Side-chain swaps in a nanobody against CyaY

The target was the bacterial iron donor protein CyaY: MSSEGISERDFERAADDTLRLLERALDGVDGLEVDLQMGVLTVEFGDGTKYVINSHRAARQIWMAAERTAWHFDPREGGARWQASKDGAELWTTVEGVLSRKLGSPVELPR

The starting nanobody, numbered sequentially along its chain, was: QVQLVESGGGLVQPGRSLRLSCAASGYNFSHFVMAWYRQAPGKQRELVASISMSDGSFYADSVKGRFTISRDNGKNTVYLQMNSLKPEDTAVYYCNVINSPYWGQGTQVTVSS

Predicted structure:
């Protein structure tokens, strides 16, 4: 029964952990500034472009806005993994992809 | 880089308890989400329990009410207290940092009469 639908409390805890871990990983990447406030992770580049990764409590998802598009990630295994609703793309890999394209060089985040 | 050593497994009868330990070196567990996984023969590795950086815990349905994850940041150690063990709990148990590709050797738990 409880393998479907993560509780609000479990979601909030897992999303907060995930955003904090992403912030720490991003802080080590040259060419951007990162900030996490109130569940919203903002990545700003030298040209003033901002990418946003945030938790969305009602949807039980992590959302990312980048490259004039959006991704909606569902939690798996209590938030140990996050996969896009439409195609199963993994959150960390997707973040690496958008950063690599924006910065013009490969980005691998420390996991 | 983290080095993880699981211990505390063994052969026990159904209904008994075991406490698993996971020790790390070169790593501060308080800065990570820690988890226990298990893998039975012929099955995929599955998450059993995880503990948040704020010490909240999550459990797989199959172990809720029987297993408790905890940690002692002073000893840099994570525990899994396993009560009311069942034959279905037989597996190699691994601890890991969430999102980490690094795995230890695991510790075997066998529940059999």
């Amino acid at each position: 029964m409880s393998s479907e639908g993560i509780s609000e409390r479990d979601f909030e805890r897992a999303a907060d952990d995930t955003l904090r871990l992403l912030e720490r990983a991003l802080d080590g990447v040259d060419g951007l500034e990162v900030d996490l406030q109130m569940g919203v992770l903002t990545v700003e580049f030298g040209d003033g472009t901002k990418y946003v990764i945030n938790s969305h409590r009602a949807a039980r998802q992590i959302w990312m806005a980048a490259e004039r598009t959006a991704w909606h990630f569902d939690p798996r295994e209590g938030g140990a993994r996050w996969q896009a609703s439409k195609d199963g793309a993994e959150l960390w890999t997707t973040v690496e992809g958008v950063l690599s394209r924006k910065l013009g060089s490969p980005v691998e985040l420390p996991r | 880089q983290v080095q993880l050593v699981e211990s505390g497994g063994g052969l026990v009868q159904p209904g008994r308890s075991l406490r698993l330990s996971c020790a790390a070196s070169g790593y501060n567990f308080s800065h990570f989400v820690m988890a226990w996984y298990r893998q039975a023969p012929g099955k995929q590795r599955e998450l059993v329990a995880s503990i948040s950086m704020s010490d909240g815990s999550f459990y797989a349905d199959s172990v809720k009410g029987r297993f408790t994850i905890s940690r002692d940041n002073g000893k840099n150690t994570v525990y899994l207290q396993m009560n009311s063990l069942k034959p279905e709990d037989t597996a190699v148990y691994y601890c890991n940092v969430i999102n980490s590709p690094y795995w230890g050797q695991g510790t075997q738990v066998t529940v059999s009469s």

All structures and binding outcomes described here were computed rather than measured.

The swap I98V, in the nanobody's CDR3, was predicted to boost binding. Valine rested against target A80 just as isoleucine had, while the binder's framework residue Y37 gained a hydrogen bond to target E77. The shorter side chain may have let the two surfaces settle closer together. This variant became the reference, the design on which further swaps were made and against which they were judged.

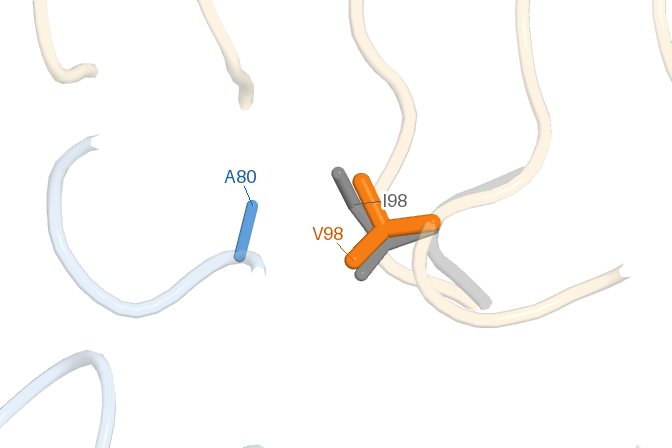
I98V beside target A80, with the old side chain in gray, the new one in orange and the target in blue. Dashes in these pictures mark polar contacts in a single prediction; a bond that most other predictions lack is treated as absent in the text.

F32G, in CDR1, was expected to help. The phenylalanine had leaned on target R24, whereas glycine made no lasting contact. A lost contact does not itself explain a gain, though removing the ring may have relieved crowding. The reference now carried I98V and F32G.

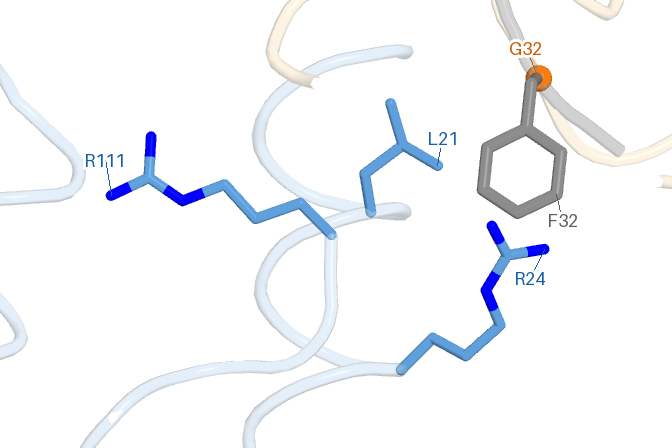
F32G with target L21, R24 and R111.

In CDR2, S52F was predicted to diminish binding sharply. Serine had touched target R13 and donated a hydrogen bond to D17. Phenylalanine lay against target R13, A14 and D17 but had no hydroxyl to offer the carboxylate, and binder F58 lost its contact with target D10. In this setting, the added surface apparently did not repay those losses.

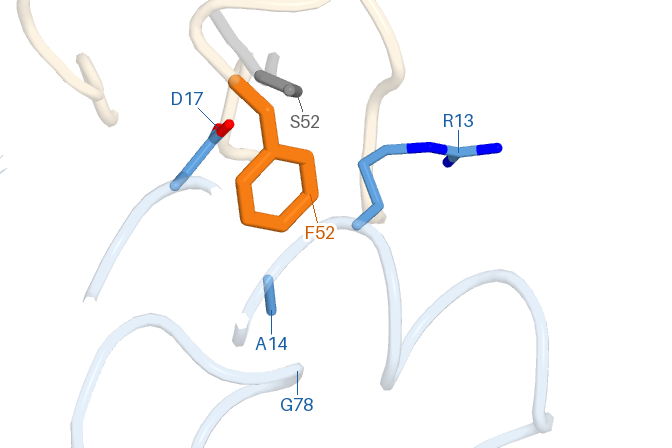
S52F among target R13, A14, D17 and G78.

G56F, in the same loop, was expected to hurt badly. Glycine had only grazed target R13, and with phenylalanine the nanobody could not be placed reliably on the target. Glycine allows backbone shapes that other residues resist, so the loop as it stood may have been unable to accommodate the ring.

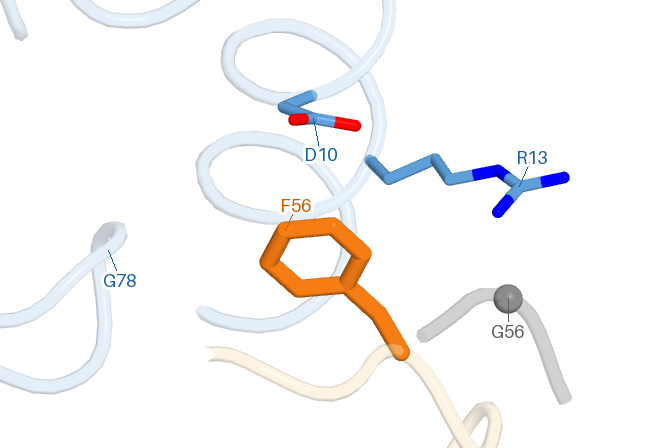
G56F near target D10, R13 and G78.

The CDR3 swap N99L was predicted to diminish binding greatly. Asparagine had sat against target W92. Leucine might seem a natural partner for tryptophan, but no dependable arrangement of the complex emerged, hinting that the amide's polarity or shape mattered.

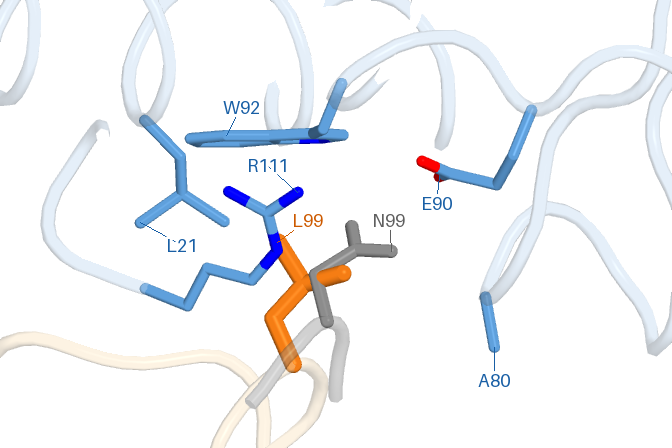
N99L with target L21, A80, E90, W92 and R111.

A variant combining V33N, G56Q and N99L was expected to hurt severely. In the reference, binder V33 in CDR1 met target D17, G56 brushed target R13, and N99 met target W92. The variant's placement was too uncertain to give new contacts. Since N99L had been damaging alone, little could be learned about the other two swaps.

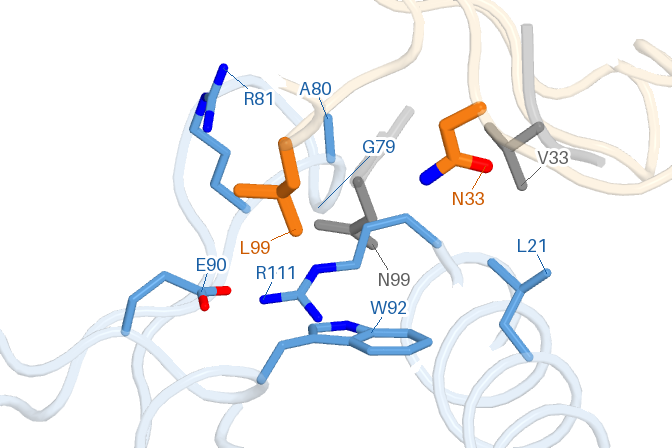
N99L and V33N with target residues including L21, A80, R81 and W92.

With S54V in CDR2, predicted binding was greatly diminished. Serine had made only glancing contact with target R13 and D17, yet the valine variant had no trustworthy binding position. A branched, nonpolar side chain may have been a poor fit beside these charged residues.

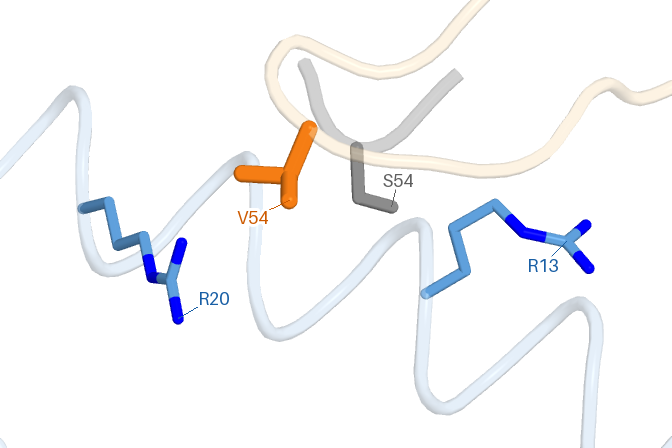
S54V near target R13 and R20.

Together, G56H, F58Y and N99I were expected to hurt a great deal. They altered the binder's light touch on target R13, the CDR2 ring lying against target D10 and G78, and the contact with target W92, respectively. The complex could not be modelled with confidence. Position 99 had again lost its amide, but no single swap could be blamed.

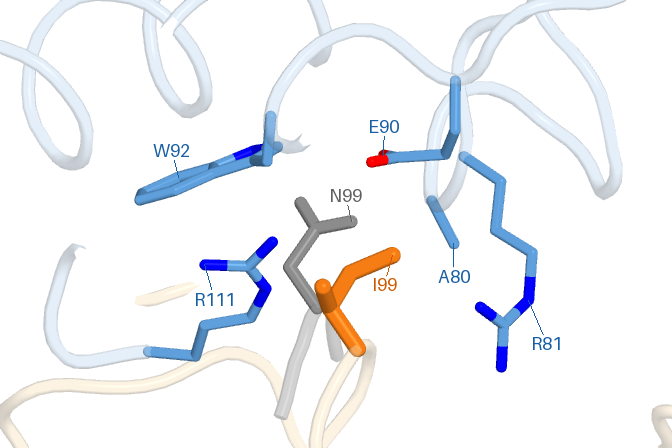
N99I with target A80, R81, E90, W92 and R111.

The combination of H31L, V33L and F58Y was predicted to diminish binding steeply. Binder H31, in CDR1, had hydrogen-bonded through its backbone to target R24, while V33 lay against target D17 and F58 against target D10 and G78. A backbone bond can survive a side-chain swap, but there was no reliable structure to show whether this one did.

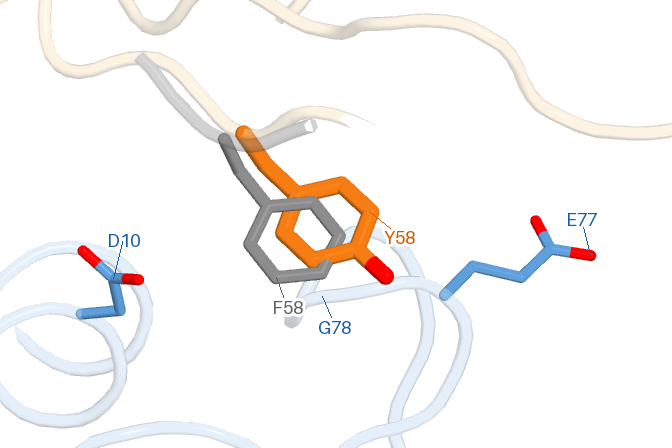
F58Y beside target D10, E77 and G78.

S57L, in CDR2, was expected to hurt heavily. Serine had formed a backbone hydrogen bond to target R13, and with leucine the nanobody's position became uncertain. One possibility is that the small polar side chain supported the loop shape that presented this backbone to the arginine.

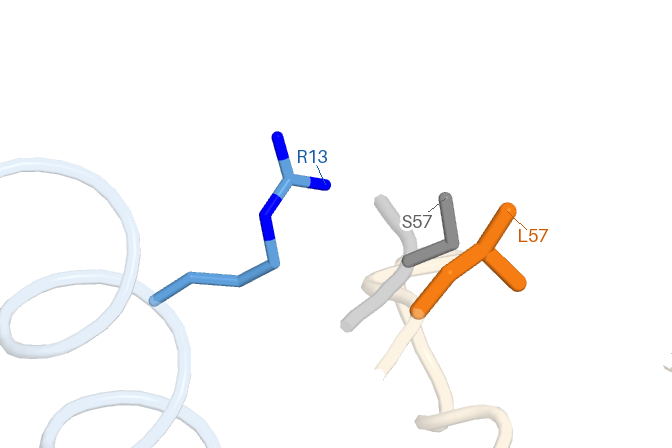
S57L next to target R13.

Swapping in S52Y, M53R and F58W, all in CDR2, was predicted to diminish binding drastically. Binder S52 had bonded to target D17, M53 had stretched across target D17, R20 and L21, and F58 had covered target D10 and G78. No credible complex resulted. Added bulk, or a positive charge near target R20, could have been responsible.

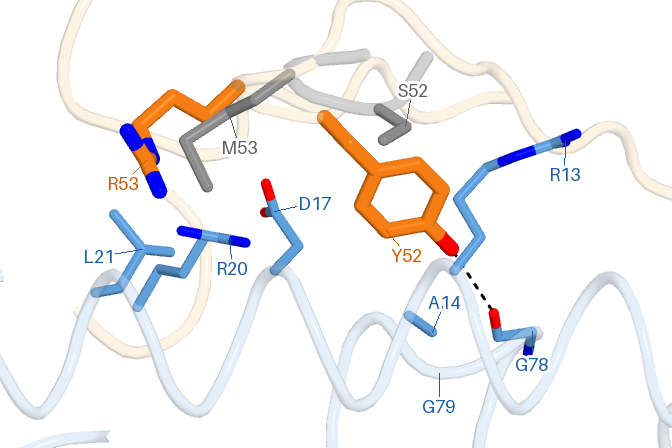
S52Y and M53R with target residues including R13, D17, R20 and L21.

The CDR1 swap Y27H was expected to hurt greatly. Tyrosine had scarcely reached target R24, yet the histidine variant could not be positioned with any certainty. So faint a contact did not explain so large a loss.

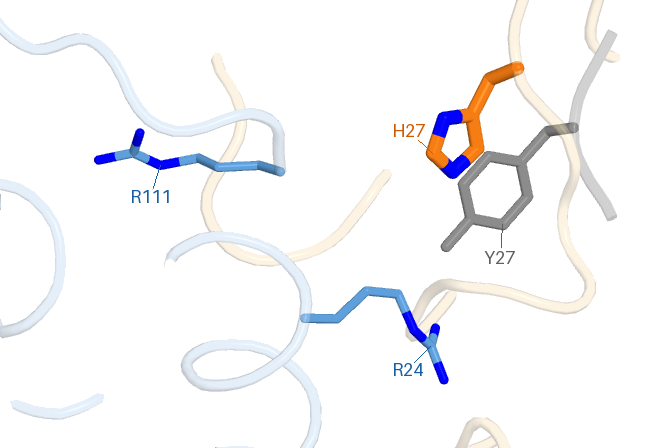
Y27H near target R24 and R111.

S54N was predicted to diminish binding. Where serine had skimmed target R13 and D17, asparagine held no steady contact, and binder S52 lost its hydrogen bond to target D17. Both a polar and a nonpolar replacement had now fared worse, suggesting that serine's small size mattered here. The reference still carried only I98V and F32G.

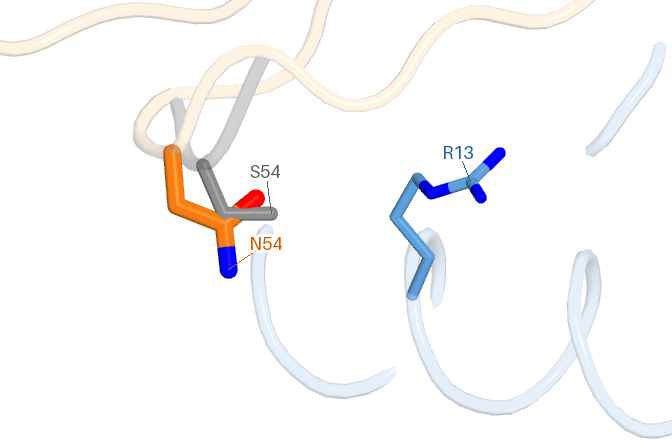
S54N beside target R13.

Made together, S52F, M53P and G56F were predicted to boost binding. The nanobody shifted on the target. Binder F52 gave up serine's contact with target R13 and its hydrogen bond to D17, and lay across target A14, D17, G79 and A80. Binder P53 kept methionine's contacts with target D17 and L21 but not R20. Binder F56 covered target D10, R13 and A14, where glycine had hardly reached. Alanine and glycine leave room for a flat ring to approach the backbone, which may explain why this surface could take phenylalanines.

Elsewhere, binder Y27 came to rest on target R111 and bonded to its backbone, and binder H31 settled against target R24. The binder's V33, F58 and N99 lost their contacts with target D17, D10 and W92, respectively. S52F and G56F had each been very damaging alone, so the swaps evidently depended on one another. Proline restricts the backbone and may have oriented the rings, but no variant isolated its contribution. All three swaps passed into the reference.

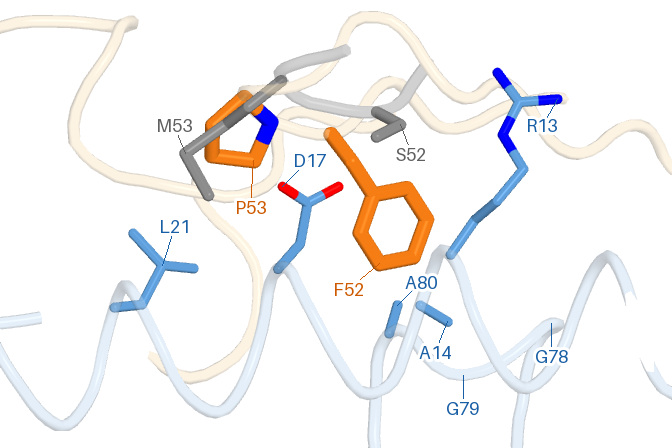
S52F and M53P with target residues including A14, D17, L21, G79 and A80.

Against this reference, H31L, F52W and F58Y were expected to hurt severely. Locally, little changed. Binder L31 still touched target R24 and added a backbone hydrogen bond to it, W52 kept target A14, D17, G79 and A80, and Y58 kept target E77 and G78. The losses appeared at target R81, which no longer bonded to binder Y37 and N99 or touched binder V98. The larger rings may have nudged that part of the nanobody away, although the three effects could not be separated.

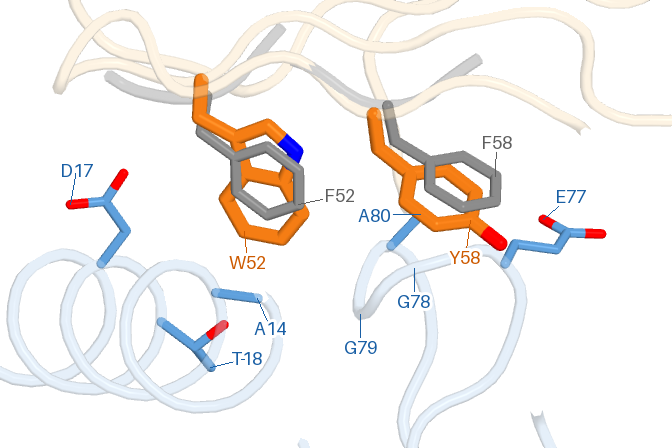
F52W and F58Y with target residues including A14, D17, E77, G78 and A80.

F56K was predicted to diminish binding by a wide margin. The ring had spanned target D10, R13 and A14, and with lysine no reliable binding arrangement was found. Although lysine could in principle pair with target D10, it lacks a broad flat face and would bring a positive charge near target R13.

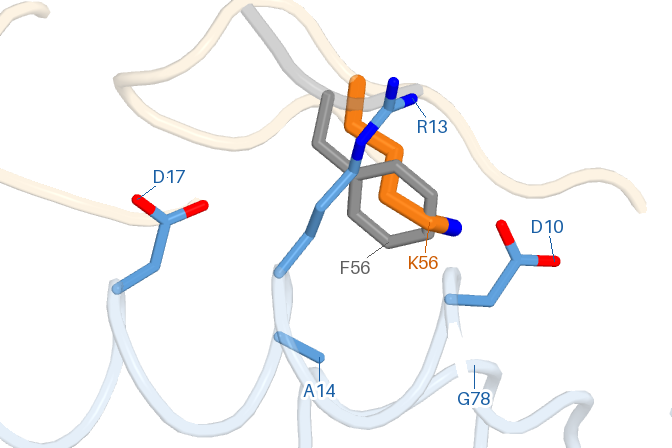
F56K among target D10, R13, A14, D17 and G78.

A variant with G32A, P53I and F56Y was expected to hurt. Binder G32 had just brushed target L21, and alanine made no persistent contact. Binder I53 kept target D17 and L21 and added a backbone hydrogen bond to D17, which proline cannot donate. Binder Y56 kept target D10, R13 and A14 and also reached G78, bonding to its backbone. These added contacts did not explain the decline, though losing glycine's freedom or proline's rigidity might. The swaps were not kept.

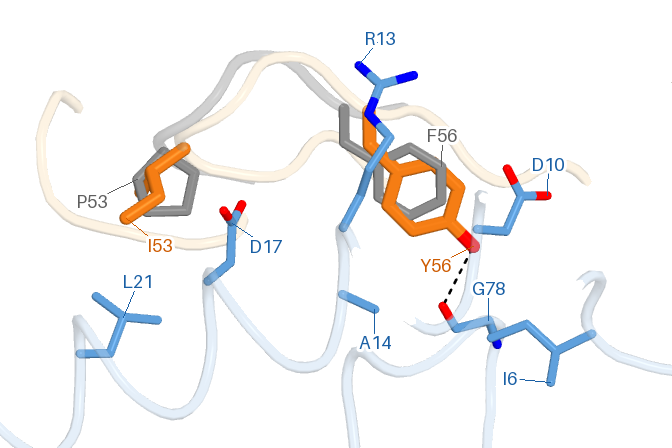
F56Y and P53I with target residues including D10, R13, D17, L21 and G78.

The best design overall carried I98V, F32G, S52F, M53P and G56F, which together were predicted to boost binding greatly over the start: QVQLVESGGGLVQPGRSLRLSCAASGYNFSHGVMAWYRQAPGKQRELVASIFPSDFSFYADSVKGRFTISRDNGKNTVYLQMNSLKPEDTAVYYCNVVNSPYWGQGTQVTVSS

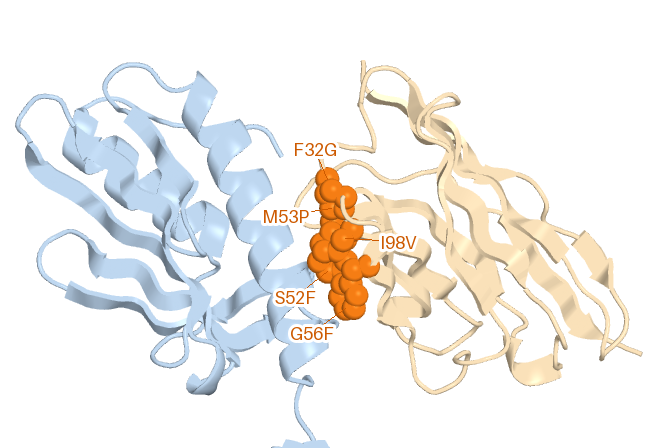
The whole final complex, with the target in pale blue, the binder in pale orange and the side chains that differ from the start as orange spheres.

The predictions favored a binder whose CDR2 laid rings over the target helix from D10 to L21 and the stretch from E77 to A80. That meant phenylalanine at binder positions 52 and 56 with proline at 53, adopted as a set, alongside the original F58. Small residues were preferred at other binder positions: glycine at 32, valine at 98 against target A80 and R81, and serine at 54, which hydrogen-bonded to target D17 in the best design.

Polar contacts surrounded this patch. Binder Y37 bonded to target E77 and R81, binder N99 to target A80, R81 and R111, and binder Y27 to the backbone of target R111. The binder's H31 and L47 rested on target R24 and E77, respectively.

The predictions argued against adding either new phenylalanine alone, and against lysine at binder position 56, larger residues at 54, leucine at 57, histidine at 27 and nonpolar residues at 99. Larger rings at 52 and 58 also fared poorly, though only combinations were tried. Above all, the predictions favored a CDR2 whose residues fitted together while the binder kept its hold on target R81.